# Substitutions in an antibody Fv against a HIT domain protein

The target is a HIT domain-containing protein from Actinomycetes.

Target sequence: MTTLFSRIIAGELPGRFVWQDPEIVAFLSIAPLRPGHTLVVPRREVDRWTDADGALLARCFEVAQAIGQGVQRAWNAPRAGLVIAGFEVPHLHIHVAPVWDMSDFDFSKAKQEEDQSAMDEAAAKLRAALLELGYEQAGDFGPGV

Starting Fv, with each chain numbered sequentially: VH: EVQLVESGGGLVQPGGSLRLSCAASGFDIDDHAIHWVRQAPGKGLEWVASILTDFDSTSYADSVKGRFTISADTSKNTAYLQMNSLRAEDTAVYYCARFSYNDNTYWGQGTLVTVSS VL: DIQMTQSPSSLSASVGDRVTITCRASQSIYNFLAWYQQKPGKAPKLLIYSASNLASGVPSRFSGSRSGTDFTLTISSLQPEDFATYYCQQIYSDKITFGQGTKVEIK

A model of the two together, with the target as the first chain:
Amino acid sequence: MTTLFSRIIAGELPGRFVWQDPEIVAFLSIAPLRPGHTLVVPRREVDRWTDADGALLARCFEVAQAIGQGVQRAWNAPRAGLVIAGFEVPHLHIHVAPVWDMSDFDFSKAKQEEDQSAMDEAAAKLRAALLELGYEQAGDFGPGV
Amino acid sequence: EVQLVESGGGLVQPGGSLRLSCAASGFDIDDHAIHWVRQAPGKGLEWVASILTDFDSTSYADSVKGRFTISADTSKNTAYLQMNSLRAEDTAVYYCARFSYNDNTYWGQGTLVTVSS
Amino acid sequence: DIQMTQSPSSLSASVGDRVTITCRASQSIYNFLAWYQQKPGKAPKLLIYSASNLASGVPSRFSGSRSGTDFTLTISSLQPEDFATYYCQQIYSDKITFGQGTKVEIK
């Protein structure tokens, strides 16, 4: 089985990446809860987070923390929200988004298909915030993602 | 320049086996999904299988699942389609392809497989 | 699996005619749809990618559009070299699917 996220990582489908390192990537959700809603994804295909190796989970959460700092800075949000669900894509992904209250966790309110220019703006904004925070992983998306 | 070249087609009896090759050049096969698509005489295009070598990930059409196996040898930059338990309805031109959401889509020339008594 | 329902299965037209071919996806595929032209004995040739973008080297008389899960290929003024079979393809799912094809014939 070839997951949607593996195909994005391989370039068969588009992704607006905001983080890459040898183990972990992060890219914007195309159906965001809020502008800046990001998916933190291990390159290695693992379905359920409860089946993942502990060292891999630790790396995923370190990146999620960085993305969380980025979305708070970029959108001046009081908090970064974090959710692992896994029902739609059988590839471990951590949702990280800027949030203001509990209703921001309601996936039924997610924009089903965000405007492309809004997605480009959100990606640029988040990358800039991550670079300002000192995360060089947000600045170099050359070949080999 | 990106190229995909299929080989290994031929005549085979029902129940027989055949292995197709897809030699890639101009890109590393482990960086992209490789697909097999077939077309029976006078019929439409039917996707058969795909592989993402870096992820050890494969997908199959229901019509071939359990009979066909897609694989790759990255040292030879080549993908393979092992076809077992062949049936008359598997008669087709078999293409390998690399697809993309943008203009970077490539097809091979195709190789003919005929399954006949 | 995502079904691509393409219509018509065939059509006859004269040079200069406007030709419209449609595909309907059984579920949302966003804009991850391609259109191909195929002539006998040849591999398919990409015409349109991402529903509406013209591939390199393809004449501007070809265009693609999307409304929800309905996709359209239009040839604004049919030329002699356009008599061929046309296919839509979705690549949103890892199980790629094609429409059944539309054969465009003279007259």

All structures and effects on binding are a model's predictions, presumably reasonable but not measured.

1. Light-chain Asp94 rests on target Thr2 and hydrogen-bonds to its backbone. What does D94L do to the starting template? The mutant is predicted to bind far more weakly and is dropped. It has no reliable pose, so its contacts are unknown. The target's polar N-terminus may suit a small, charged neighbor better than a hydrophobic one.

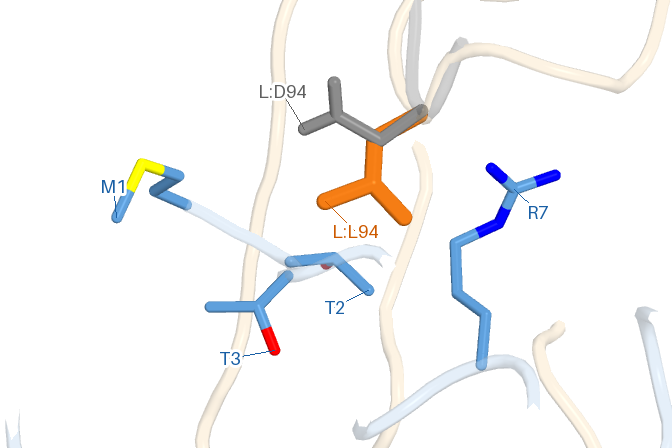
Light-chain D94L is laid onto the template's pose, with the old side chain gray, the new one orange, and target Met1, Thr2, Thr3 and Arg7 blue. The close-ups each come from a single predicted structure, whose polar contacts are dashed; the text follows the consensus of the predictions, so the two can differ.

2. Heavy-chain Tyr101, in CDR-H3, covers target Leu13 and Pro14 and shares a backbone hydrogen bond with Glu12. How does Y101W fare? It ranks about level, and the template stays. Tryptophan makes the same contacts, suggesting that either aromatic side chain suits this hydrophobic patch.

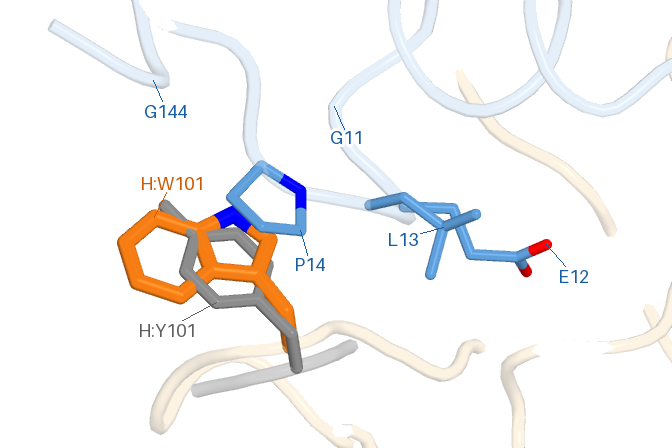
Heavy-chain Y101W is shown with target Glu12, Leu13, Pro14 and Gly144.

3. Heavy-chain His35 hydrogen-bonds to target Glu12. What follows from H35K? Predicted binding is essentially unchanged, so histidine remains. Lysine forms a salt bridge with Glu12 but sits near the positive target Arg7, and heavy-chain Ser59 loses its bond to the target Thr2 backbone. The gain and the costs may cancel.

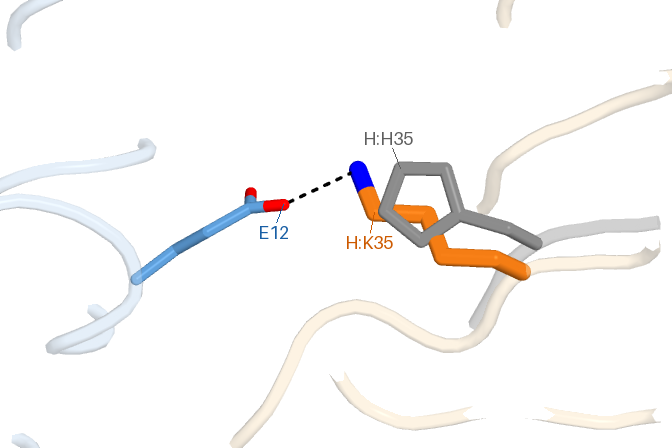
Heavy-chain H35K is shown beside target Glu12.

4. Light-chain Ser93 hydrogen-bonds through its backbone to target Arg7. Does S93M matter? It is predicted to impair binding greatly and is discarded. Methionine only grazes Arg7, and the bond is gone. The longer side chain may shift CDR-L3, so even a backbone contact can depend on residue identity.

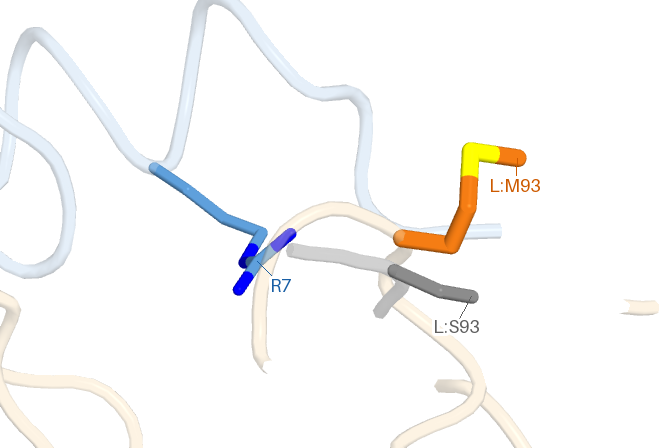
Light-chain S93M appears with target Arg7.

5. Heavy-chain Leu52 touches target Thr2, Ser6 and Arg7, while nearby Phe55 touches target Ser6, Ile9 and Glu45. Light-chain Tyr30 meets target Ile30 and Glu113, and light-chain Asp94 bonds to Thr2. What comes of heavy-chain L52Q+F55Y with light-chain Y30K+D94I? The mutant ranks far lower, and the template stands. Gln52 bonds to the Ser6 backbone, Tyr55 moves to target Arg43 and Arg44, Lys30 makes little contact, and Ile94 packs without a hydrogen bond. The losses on the light chain may matter, but no substitution can be blamed alone.

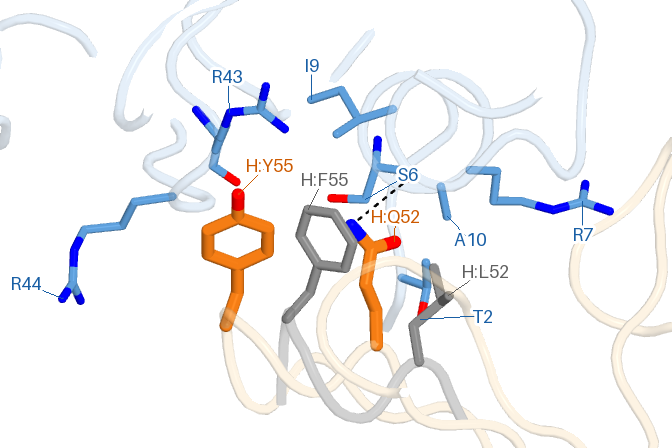
Heavy-chain L52Q+F55Y is shown with target Ser6, Arg7, Ile9, Arg43 and Arg44.

6. Light-chain Tyr92 lies against target Leu4 and bonds through its backbone to Arg7, close to where light-chain Asp94 holds target Thr2. How does Y92L+D94L compare? It is computed to be strongly unfavorable and is not kept. No dependable pose emerges. D94L does the same alone, so this says little about Y92L.

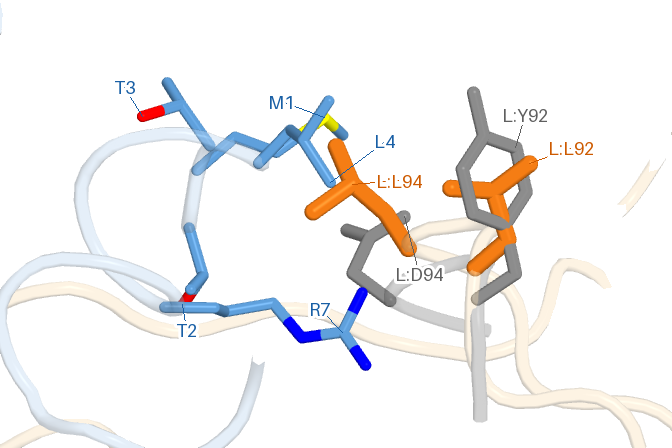
Light-chain Y92L+D94L appears with target Met1, Thr2, Leu4 and Arg7.

7. The ring of heavy-chain Tyr101 lies on target Leu13 and Pro14. What happens with Y101L? Binding is predicted to be much weaker, so tyrosine stays. The mutant cannot be placed with confidence. Since tryptophan is tolerated, the site probably needs a broad aromatic face as well as hydrophobicity.

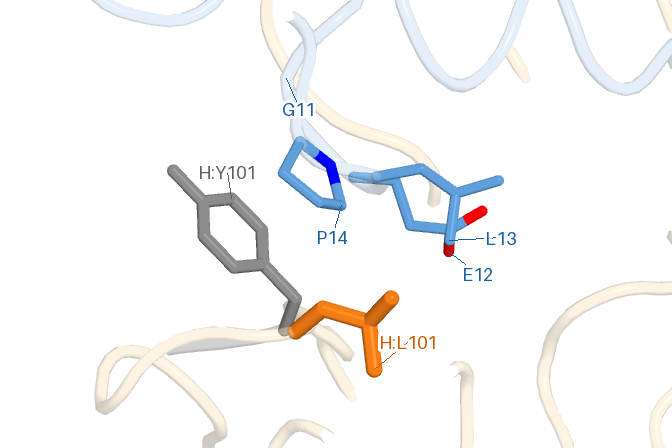
Heavy-chain Y101L is drawn with target Gly11, Glu12, Leu13 and Pro14.

8. Light-chain Asp94 bonds to the backbone of target Thr2. What is the effect of D94Y? This mutant ranks far lower and is set aside. Its pose is too uncertain to show contacts. With leucine also disfavored, aspartate's compact shape or negative charge seems important.

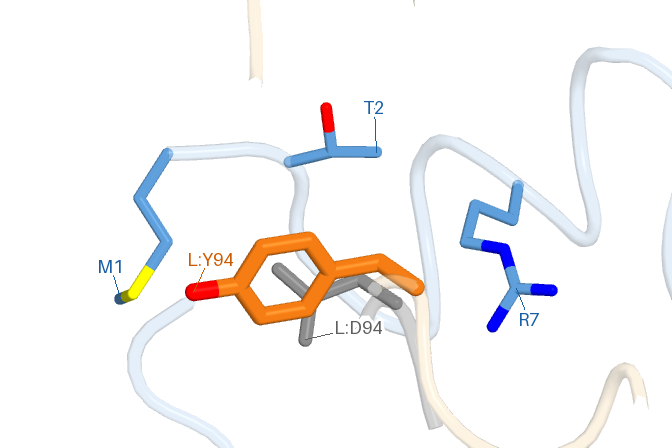
Light-chain D94Y is shown with target Met1, Thr2 and Arg7.

9. Heavy-chain Ser59 hydrogen-bonds to target Thr2, and light-chain Phe32 contacts target Leu13 and Pro14. Where does S59T+F32M rank? It ranks lower, leaving the template as it is. Threonine preserves the hydrogen bonds, whereas methionine reaches only Pro14. Reduced cover of Leu13 is a possible cause, though the substitutions are not separated.

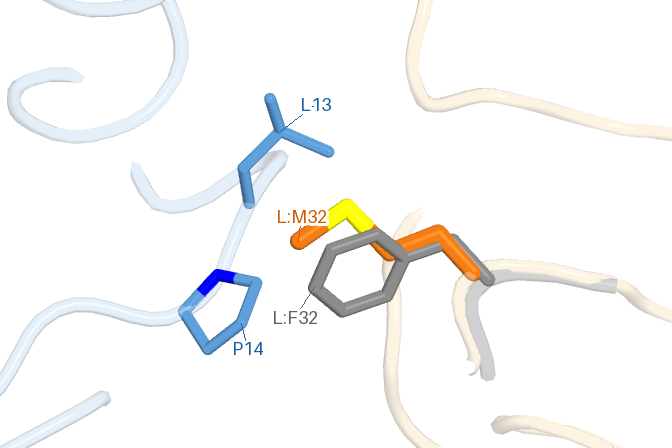
Light-chain F32M appears beside target Leu13 and Pro14.

10. In heavy-chain CDR-H2, Ser50 skims target Thr2, Phe55 contacts target Ser6, Ile9 and Glu45, and Ser57 and Ser59 hydrogen-bond to the target's N-terminus. What does S50R+F55H+S57E+S59G do? It is predicted to impair binding severely and is dropped. Arg50 gains nothing, His55 and Gly59 have no lasting contact, and Glu57 lies against the likewise negative Glu45. Heavy-chain Thr58 also loses its backbone bond to target Met1. Repulsion and lost hydrogen bonds probably both contribute.

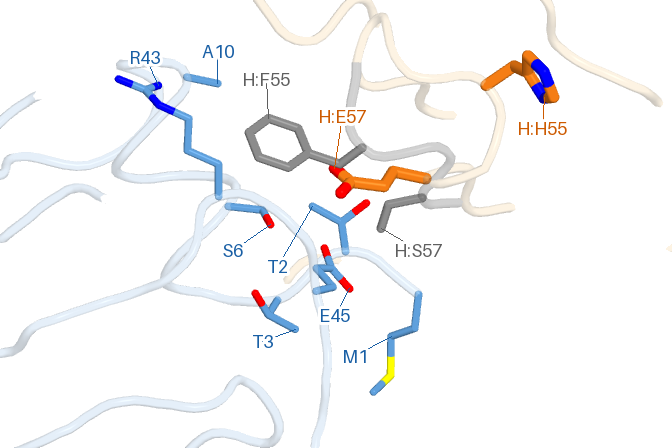
Heavy-chain F55H+S57E is shown with target Met1, Thr2, Ser6 and Glu45.

11. Heavy-chain Ala33 and Ser100 lightly brush target Glu12, and Ser100 also brushes Gly11. How does A33V+S100A fare? The mutant is predicted to bind more tightly and becomes the template. Val33 now packs against Glu12, while Ala100 stays peripheral. Light-chain Asp94 gains contact with target Arg7, and heavy-chain Ser57 loses its bond to target Met1. Valine may fill a small gap, but the credit belongs to the pair.

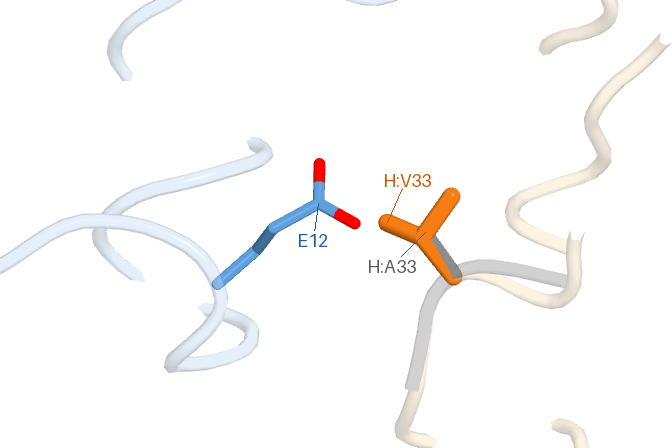
Heavy-chain A33V is drawn beside target Glu12.

12. Heavy-chain Thr58 pairs backbone to backbone with target Met1, and in this template heavy-chain Ser59 scarcely reaches Met1 and Thr2. What results from T58S+S59K? The pair is computed to be unfavorable and is not adopted. Ser58 loses steady contact, Lys59 adds little, and light-chain Asp94 loses its bond to Thr2. Heavy-chain Ser57 gains bonds to Thr2, apparently too little to compensate.

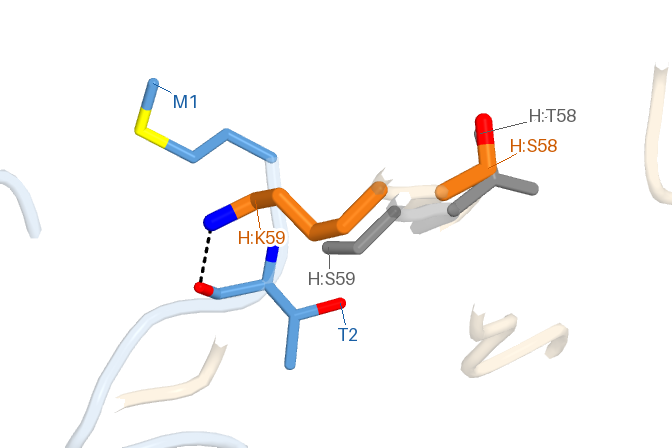
Heavy-chain T58S+S59K appears with target Met1 and Thr2.

13. Heavy-chain Tyr101 and light-chain Phe32 share target Leu13 and Pro14. Light-chain Tyr30 touches target Ile30 and Glu113, and light-chain Tyr92 touches target Leu4 and Arg7. What about heavy-chain Y101W with light-chain Y30L+F32L+Y92L? The combination is predicted to improve binding and is carried forward. Trp101 additionally reaches target Gly144. Leu30 retains only Glu113, Leu32 only Pro14, and Leu92 only the backbone bond to Arg7, while light-chain Asp94 loses its bond to target Thr2. With so much contact lost, the contacts do not readily explain the gain.

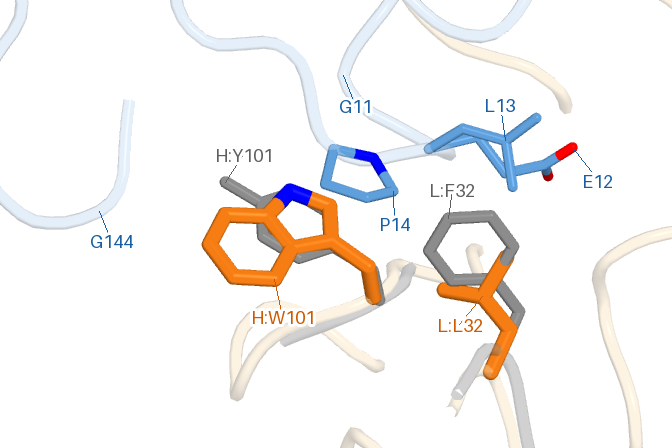
Heavy-chain Y101W and light-chain F32L are shown with target Glu12, Leu13, Pro14 and Gly144.

14. Heavy-chain Phe55 now lies against target Ser6, Arg43 and Glu45, and light-chain Leu32 against target Pro14. How does F55I+L32F compare? Predicted binding hardly changes, and the template is retained. Ile55 touches only Glu45, and Phe32 regains target Leu13. Heavy-chain Ser57 and light-chain Asp94 gain bonds to the target Thr2 backbone, while heavy-chain Trp101 leaves target Gly144. These shifts may offset one another.

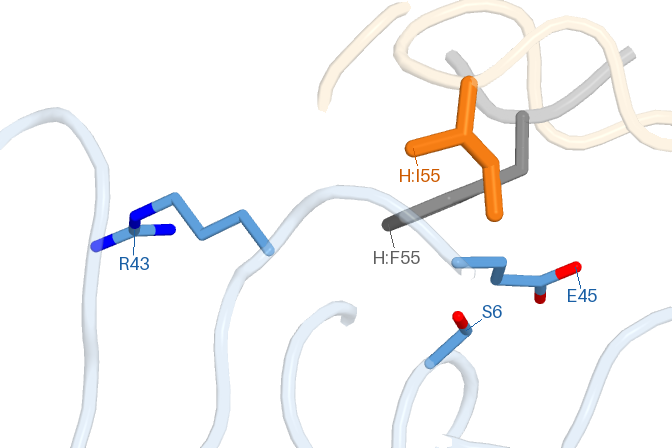
Heavy-chain F55I is drawn with target Ser6, Arg43 and Glu45.

15. Heavy-chain Trp101 bonds to target Glu12 and covers Leu13, Pro14 and Gly144, while the light-chain Leu92 backbone bonds to target Arg7. What does W101G+L92P do? The mutant is predicted to bind far more weakly and is discarded. No trustworthy pose is found. Glycine removes the aromatic surface and proline may distort CDR-L3, so either could be responsible.

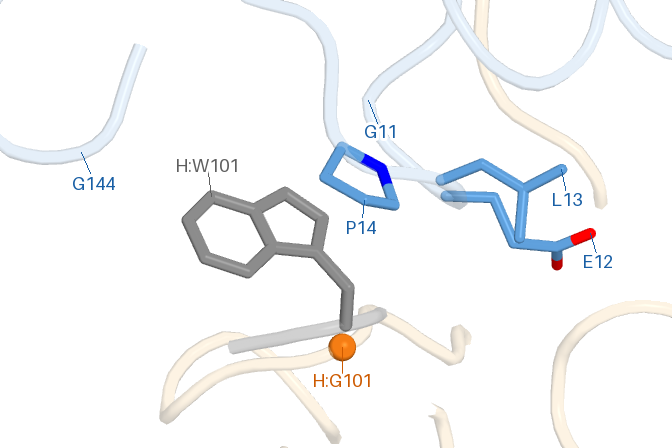
Heavy-chain W101G is laid onto the template's pose beside target Glu12, Leu13, Pro14 and Gly144.

16. Heavy-chain Phe55 still contacts target Ser6, Arg43 and Glu45. What is the effect of F55V alone? It is computed to be favorable, and the mutant becomes the template. Valine touches only Glu45, heavy-chain Ser57 and light-chain Asp94 regain bonds to the target Thr2 backbone, and heavy-chain Trp101 leaves target Gly144. A smaller side chain may let the target's N-terminus settle. However, F55I+L32F makes similar shifts without a gain, so this explanation is at best partial.

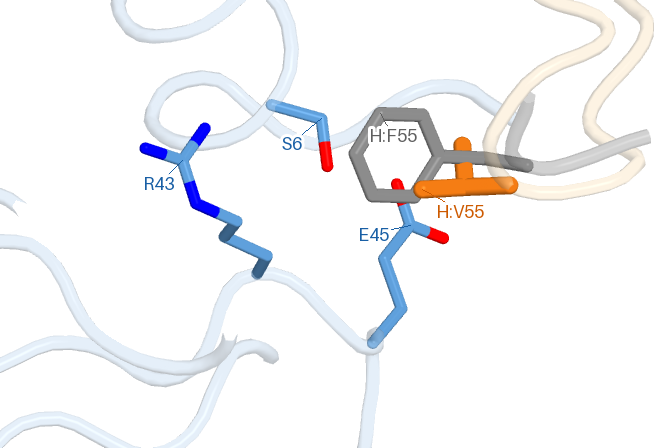
Heavy-chain F55V appears with target Ser6, Arg43 and Glu45.

17. Heavy-chain His32 grazes target Ala10, heavy-chain Ser57 bonds to target Met1 and Thr2, and heavy-chain Trp101 covers target Leu13 and Pro14. Light-chain Asp94 meets target Thr2 and Arg7. How does heavy-chain H32M+S57R+W101N with light-chain D94L fare? It ranks far lower, and the template holds. Met32 stays marginal, Arg57 trades its N-terminal bonds for a salt bridge with target Glu45, Asn101 loses Leu13, and Leu94 packs without a hydrogen bond. D94L might suffice, given its effect alone, and losing the ring probably adds to the cost.

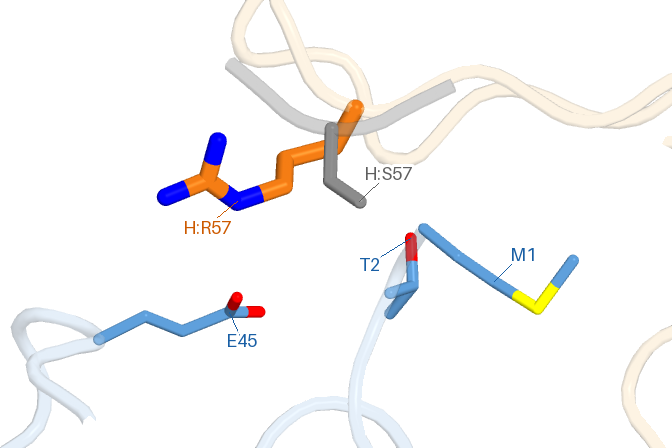
Heavy-chain S57R is shown with target Met1, Thr2 and Glu45.

The best design is mutant 16, which carries heavy-chain A33V+F55V+S100A+Y101W and light-chain Y30L+F32L+Y92L. It ranks far higher than the starting Fv, and its interface is predicted with confidence.

Its sequence: VH: EVQLVESGGGLVQPGGSLRLSCAASGFDIDDHVIHWVRQAPGKGLEWVASILTDVDSTSYADSVKGRFTISADTSKNTAYLQMNSLRAEDTAVYYCARFAWNDNTYWGQGTLVTVSS VL: DIQMTQSPSSLSASVGDRVTITCRASQSILNLLAWYQQKPGKAPKLLIYSASNLASGVPSRFSGSRSGTDFTLTISSLQPEDFATYYCQQILSDKITFGQGTKVEIK

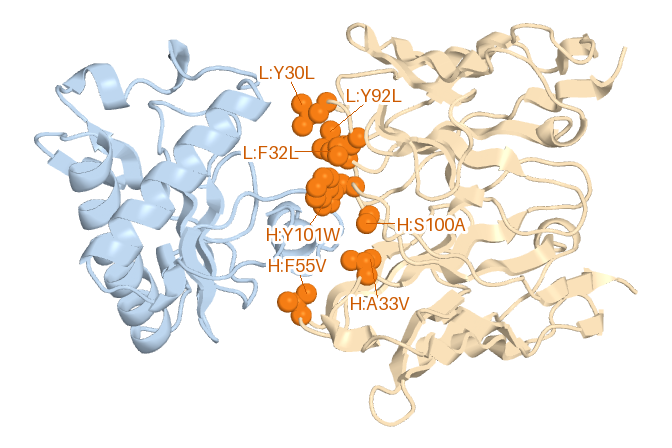
The whole final complex shows the target in pale blue and the binder in pale orange, with side chains that differ from the start as orange spheres.

The predictions favor a binder that holds the target's N-terminus, Arg7 on the adjoining helix, and the loop from Glu12 to Pro14. At the N-terminus they favor small polar residues: heavy-chain Ser57 and Thr58, and light-chain Asp94. Target Arg7 takes backbone hydrogen bonds from light-chain positions 91 and 92, with serine preferred to methionine at 93. The loop suits a large aromatic at heavy-chain 101 and a hydrogen-bond donor at heavy-chain 35.

Valine is favored over phenylalanine at heavy-chain 55. Heavy-chain Val33 and Ala100 are supported only as a pair, and the leucines at light-chain 30, 32 and 92 only together with heavy-chain Trp101. The predictions argue against bulky or hydrophobic residues at light-chain 94, against removing the ring at heavy-chain 101 and, less directly, against charged substitutions at heavy-chain 57 and 59.